# Nanobody designs against a putative acetyltransferase

Our target was a putative acetyltransferase, or possibly one domain of it. The site spanned strand residues, a loop and the neighbouring helical surface.

Target sequence: MEVIHDKVNNRFVINIDGLDSFVEYSLNEKEMNLYHTYTPPQLRGKGLAEKVVLSAIEYAKENSLKVIPSCSYVAVFMQRHPEYSELLK

Starting nanobody: QVQLQESGGGLVQAGGSLRLSCAGSGRISSLNIMAWFRQAPGKEREFVSSINLNSGITVYRDSVKGRFTIARDNAANAVYLQMNSLKPEDTAVYYCAASSRRDYDFYWGQGTQVTVSS

The two are predicted to dock like this:
Amino acid sequence: MEVIHDKVNNRFVINIDGLDSFVEYSLNEKEMNLYHTYTPPQLRGKGLAEKVVLSAIEYAKENSLKVIPSCSYVAVFMQRHPEYSELLK
Amino acid sequence: QVQLQESGGGLVQAGGSLRLSCAGSGRISSLNIMAWFRQAPGKEREFVSSINLNSGITVYRDSVKGRFTIARDNAANAVYLQMNSLKPEDTAVYYCAASSRRDYDFYWGQGTQVTVSS
Repeated sequence: MEVIHDKVNNRFVINIDGLDSFVEYSLNEKEMNLYHTYTPPQLRGKGLAEKVVLSAIEYAKENSLKVIPSCSYVAVFMQRHPEYSELLK
Repeated sequence: QVQLQESGGGLVQAGGSLRLSCAGSGRISSLNIMAWFRQAPGKEREFVSSINLNSGITVYRDSVKGRFTIARDNAANAVYLQMNSLKPEDTAVYYCAASSRRDYDFYWGQGTQVTVSS
């Protein structure tokens, strides 16, 4: 399952069977605000939210962006992966 | 199933200090992460700090590092946020949040107002 960076809708997304699991962001200068994470009930339990959030974090790292963990999923993710704490705005 | 109650908010002059406390009740034995968020009028709620109750690892937003300290109160099922060198831009409603092990959703408190006057 491959994560697509949808720059038109500002999200990292996995589509399976017409359903989207995603993390949405807003971008302001050098800051990426990850404000909404969603996985449809039909797709839960497959690690998709982790995959899309990890892809967003790695993109931020590669592009020298600071991360704002506005949704609960991303805040918990950053807590459990302190190797990314240098990215926190 | 979990209730969180913040306390310790108030009015303080710039450069001053406040300590916020968050006490949990209900089914709190499974809580793994506790965090503070804040929201100023007209702005989005933003992350401030978090602590893992099992590992002790703390995380801070960049603008509060060196000024704020999150810690667990060993004598209570609570965490506190020590806020030093307060600035007017720290003015906000501060919310306590907590999640259980392997859960990514937060239980949220009601919020406590912090006002920093210049």

The structures were modelled, so every effect on binding should be taken as a prediction. Numbering runs sequentially along each chain, without an antibody scheme.

Let's begin with the starting pose. The binder's CDR3 residues Tyr104 and Phe106 lay around the target's Ser72, while Ile33 in CDR1 and Ile57 and Val59 in CDR2 met its Gln79. Each design was compared with the baseline, the best so far.

## 1. R101E

With R101E in CDR3, the modelled interface deteriorated. Glutamate might seem a natural partner for the target's Arg80, but like the arginine it only grazed that residue. The binder's Ile33 also lost its packing on Arg80.

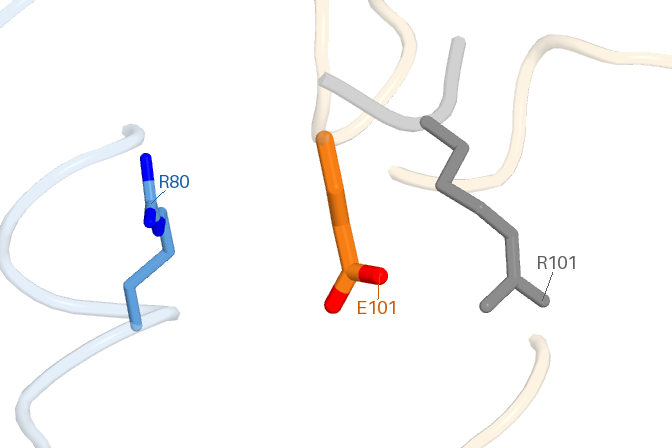
R101E beside target Arg80, with the old side chain gray, the new one orange and target residues blue. Only one of the repeated predictions is pictured each time, with dashes for its possible hydrogen bonds; the discussion ignores those that don't recur across predictions.

## 2. S50L, N52S, I57N, Y104M

This design combined S50L, N52S and I57N in CDR2 with Y104M in CDR3, and it underperformed in silico. The pose shifted, and the larger Leu50 reached the target's Ala75 and Gln79, while Met104 hydrogen-bonded to the backbone of Ser72 and Tyr73. However, binder position 57 lost its hydrogen bond to Gln79 and Ile33 lost its packing there, which may have outweighed the gains.

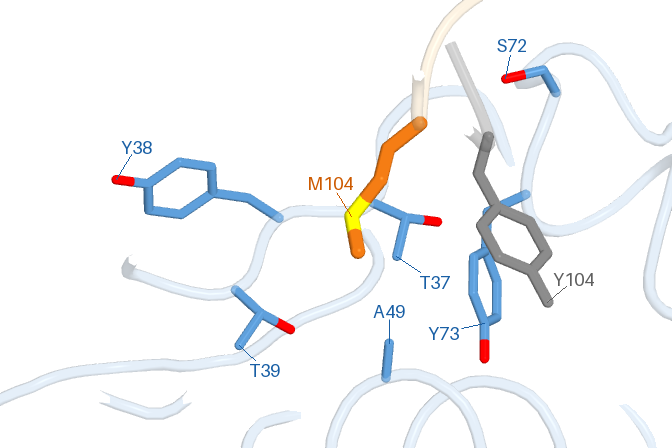
Y104M near target Thr37, Ser72 and Tyr73, with the old binder laid onto the new pose.

## 3. I33V, N52Q, Y104W, F106V

Next came I33V, N52Q, Y104W and F106V, spanning all three CDRs, and the modelled interface deteriorated sharply. No reliable pose emerged. The binder's Tyr104 and Phe106 had both packed on the target's Val76, so enlarging one and shrinking the other may have spoiled the fit.

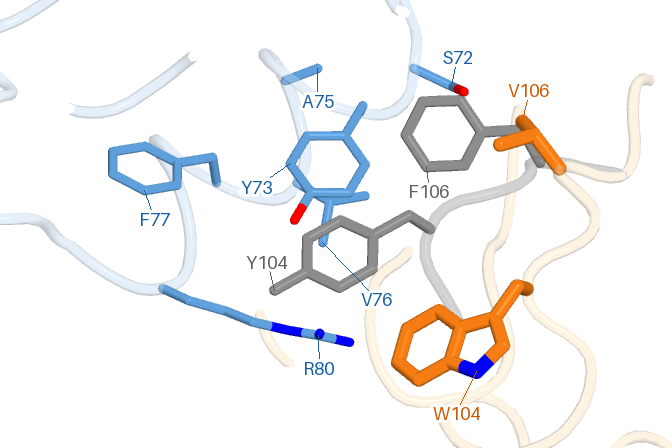
Y104W and F106V near target Ser72, Tyr73 and Val76, overlaid on the earlier pose.

## 4. I51L, S99G, S100W, R101E

Pairing I51L in CDR2 with S99G, S100W and R101E in CDR3 improved the modelled interface, and this became the baseline. The pose shifted. Leu51 and Gly99 hardly met the target, but Trp100 gained a backbone hydrogen bond with its Ser72. Glu101 packed on the target's Tyr73 and Val76 and formed a salt bridge with Arg80, while framework Phe37 gained Pro69 and Ser70.

Notice that R101E alone had underperformed. Its neighbours may have repositioned the loop, but we cannot credit any single substitution.

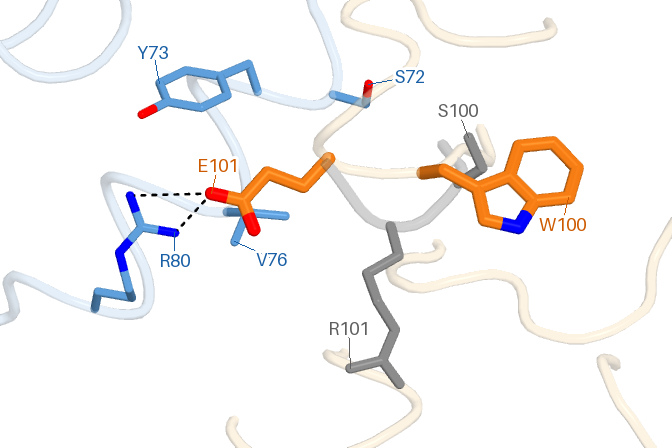
R101E and S100W near target Ser72, Tyr73, Val76 and Arg80, with the old binder laid onto the new pose.

## 5. L51V, D103P, D105T, F106Y

L51V in CDR2, with D103P, D105T and F106Y in CDR3, underperformed badly in silico. The design had no dependable pose. The binder's Asp105 had hydrogen-bonded to the target's His36, and Phe106 had packed against Ser70, Cys71, Ser72 and Ala75. A lost carboxylate, an added hydroxyl or a loop stiffened by proline could each have been responsible.

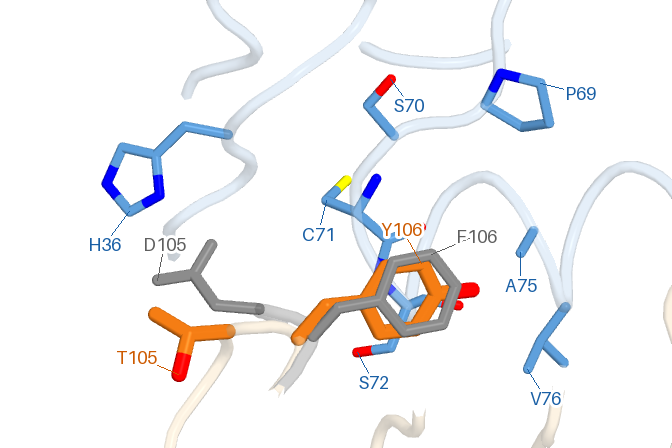
F106Y and D105T near target His36, Ser70 and Ser72, overlaid on the earlier pose.

## 6. N52H

The modelled interface deteriorated with N52H in CDR2. Asparagine had hydrogen-bonded to the target's Gln79, whereas histidine packed on Val76 instead. The binder's Ser50 gained a backbone hydrogen bond with Gln79, apparently too little to replace the pairing of two amides.

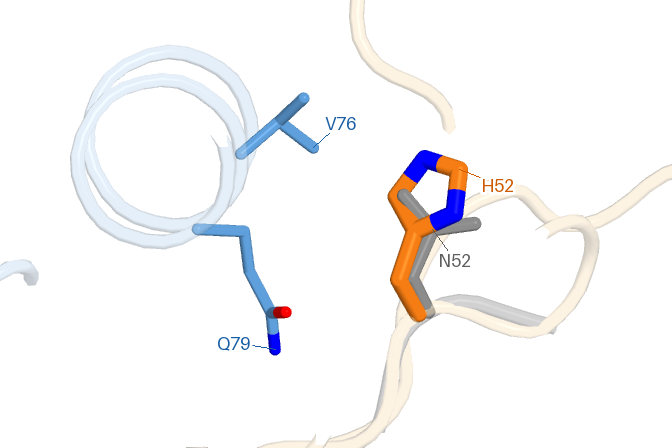
N52H beside target Val76 and Gln79.

## 7. M34R

M34R in CDR1 underperformed by a wide margin in silico. Neither side chain made lasting contact with the target, yet the binder's Ile33 lost its packing on Ala75 and Gln79, and Asn52 lost its hydrogen bond. This position usually faces the nanobody core, where a charge could unsettle the nearby loops.

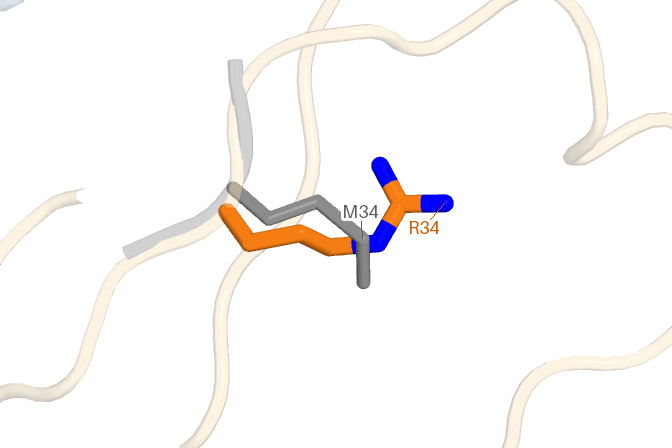
M34R, with no target residue close enough to draw.

## 8. Y104V

After Y104V in CDR3, the modelled interface deteriorated steeply. Tyrosine had packed on the target's Thr37, Tyr38 and Tyr73, and its backbone had paired with that of Ser72. Valine kept only a hydrogen bond to Ser72, and the binder's Asp105 lost its own. The short, branched side chain probably could not span this surface.

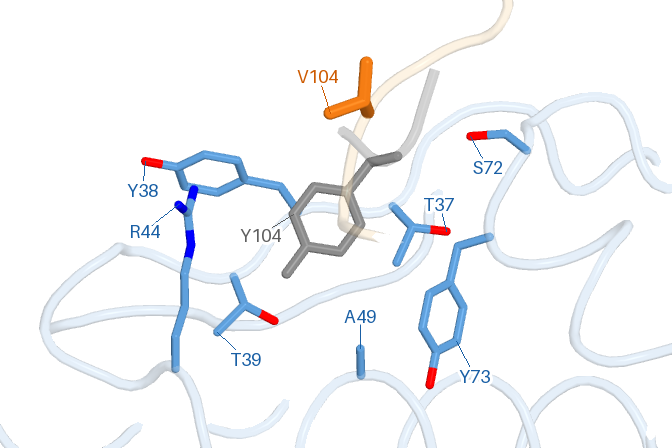
Y104V among target Thr37, Tyr38, Ser72 and Tyr73.

## 9. I33T

I33T in CDR1 outperformed the baseline in silico and replaced it. Isoleucine had packed on the target's Ala75, Val76 and Gln79. Threonine kept Val76 and hydrogen-bonded to Gln79, so its methyl and hydroxyl seemed to suit this half-greasy, half-polar spot. The binder's Tyr104 also gained packing on Thr39, although Ile57 lost its hydrogen bond to Gln79.

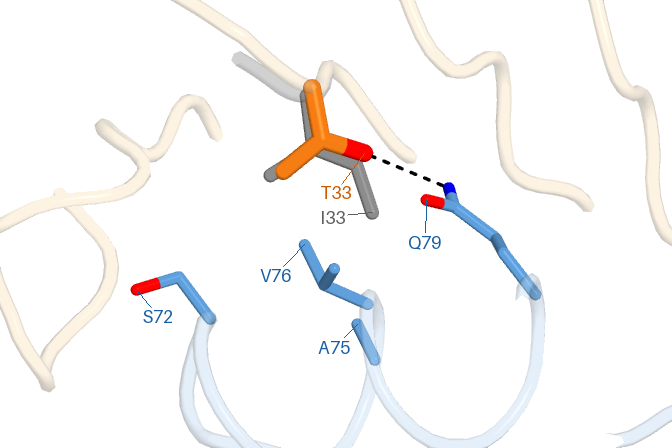
I33T near target Ala75, Val76 and Gln79.

## 10. T33Y, N52D, G99R, F106Y

With T33Y, N52D, G99R and F106Y across the three CDRs, the modelled interface deteriorated severely. No trustworthy pose remained. Both Thr33 and Asn52 had hydrogen-bonded to the target's Gln79, and the extra bulk or charge may have disrupted that arrangement.

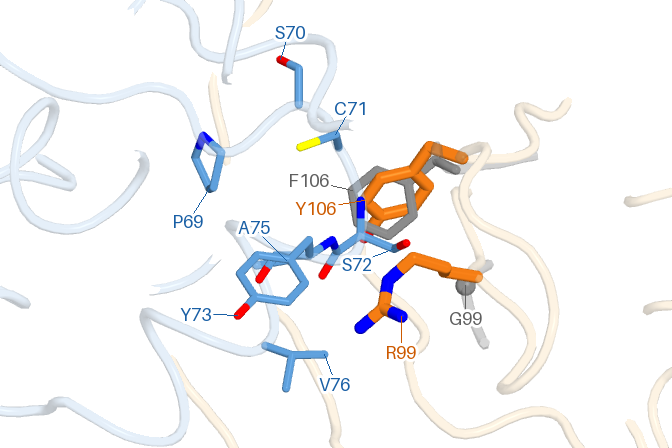
F106Y and G99R near target Ser70, Ser72 and Val76, overlaid on the earlier pose.

## 11. N52D, W100S, E101R, F106Y

N52D in CDR2, joined by W100S, E101R and F106Y in CDR3, greatly underperformed in silico. The pose was again uncertain. By now the baseline's Trp100 only brushed the target's Ser72, and Glu101 had no lasting contact. That puts more suspicion on positions 52 and 106, although neither N52D nor F106Y was tested alone.

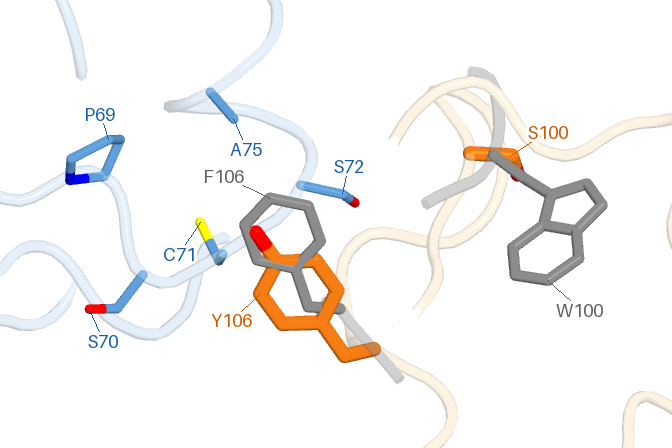
F106Y and W100S near target Ser70, Cys71 and Ser72.

## 12. S50Q, G99L, D103T, D105L

The modelled interface deteriorated markedly under S50Q in CDR2 plus G99L, D103T and D105L in CDR3. We had no credible pose to inspect. The binder's Ser50 had hydrogen-bonded to the target's Gln79, and Asp105 to His36. Leucine's side chain cannot make such a bond, and replacing Gly99 may also have constrained the loop.

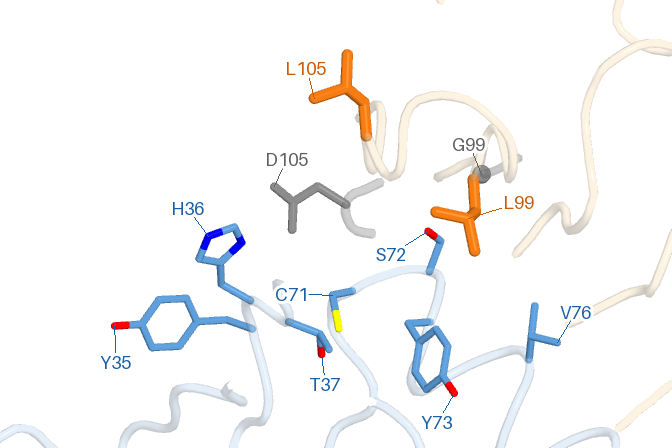
D105L and G99L near target His36, Ser72 and Val76, overlaid on the earlier pose.

## 13. N52F, I57N, Y104Q, D105L

N52F and I57N in CDR2, together with Y104Q and D105L in CDR3, underperformed heavily in silico. The design found no convincing pose. It altered two contacts with the target's Gln79, the ring against Tyr73 and the partner of His36 all at once, so we cannot apportion the blame.

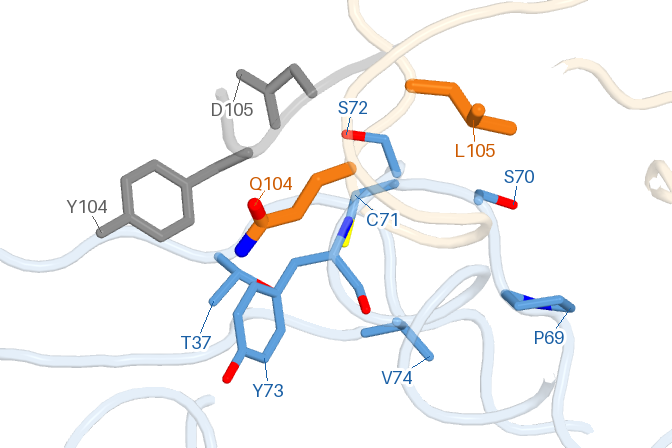
Y104Q and D105L near target Thr37, Ser72 and Tyr73, overlaid on the earlier pose.

## 14. F106P

F106P in CDR3 made the modelled interface deteriorate drastically. This one substitution left the pose unresolved. Phenylalanine had covered the target's Ser70, Cys71, Ser72 and Ala75. Proline removes that aromatic surface and restricts the backbone, and either effect could explain the result.

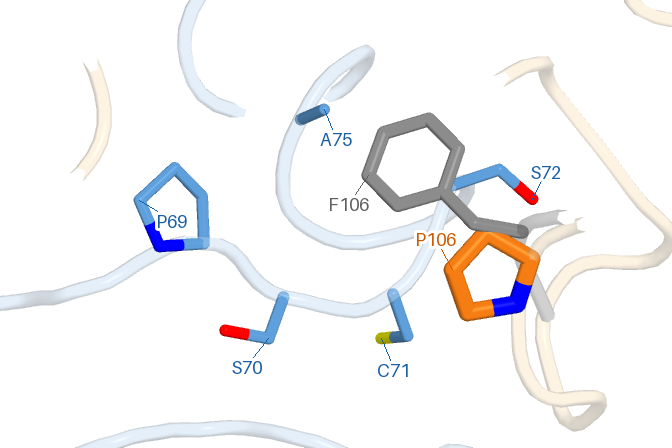
F106P near target Ser70, Cys71, Ser72 and Ala75, overlaid on the earlier pose.

## 15. W100S

W100S in CDR3 left the modelled interface essentially level, and the baseline stayed. Tryptophan had only skimmed the target's Ser72, and serine made a backbone hydrogen bond with it. The large ring therefore appeared dispensable here.

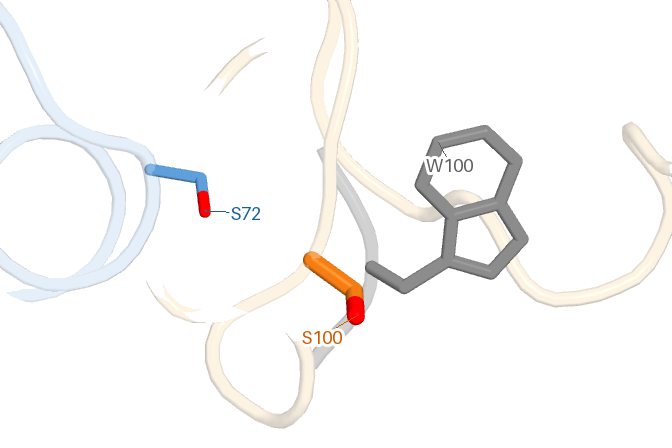
W100S beside target Ser72.

## 16. L51Q, D103T, Y104M, D105M

L51Q in CDR2, with D103T, Y104M and D105M in CDR3, underperformed dramatically in silico. No pose could be assigned with confidence. Leu51 and Asp103 had been marginal contacts, so the likelier causes were losing the Tyr104 ring and the Asp105 carboxylate, which had met the target from His36 to Thr39.

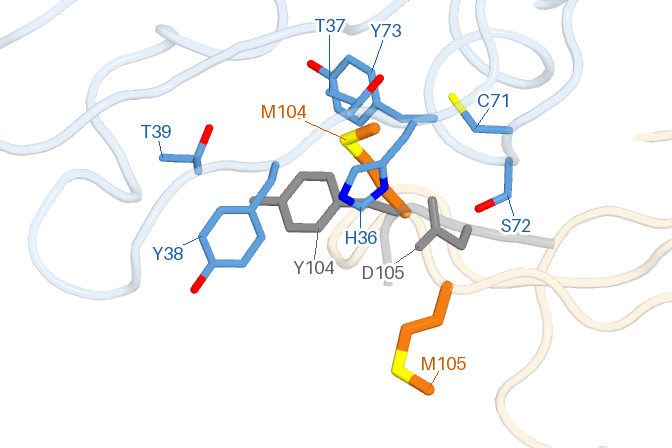
Y104M and D105M near target His36, Thr37 and Tyr73, overlaid on the earlier pose.

## What the predictions favor

Design 9 was the best overall, carrying I33T, I51L, S99G, S100W and R101E. It far outperformed the start in silico, with moderate confidence in its predicted interface.

Final sequence: QVQLQESGGGLVQAGGSLRLSCAGSGRISSLNTMAWFRQAPGKEREFVSSLNLNSGITVYRDSVKGRFTIARDNAANAVYLQMNSLKPEDTAVYYCAAGWERDYDFYWGQGTQVTVSS

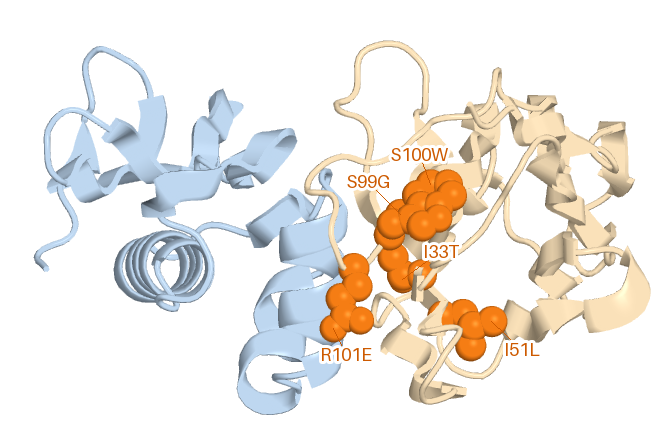
The final complex, with the target pale blue, the binder pale orange and side chains that differ from the start as orange spheres.

So what does this target want? The predictions favor a large aromatic at binder position 104, lying on the target's Thr37 to Thr39 and Tyr73, with its backbone paired to Ser72. Beside it, they favor Phe106 over Ser70 to Ser72 and Ala75, and Asp105 facing His36, although Asp105 was never changed alone.

Around the target's Gln79, the models favor small hydrogen-bonding side chains, the binder's Thr33, Ser50 and Asn52, with Ile57 and Val59 packing alongside. Framework Phe37, Phe47 and Trp108 added nonpolar contact around the target's Pro69 and Ser70, while position 100 accepted either tryptophan or serine.

The predictions argue against valine at binder position 104, proline at 106, histidine at 52 and arginine at 34. They also caution against changing several contact residues together, and against counting on a charge pair that the pose does not bring within reach.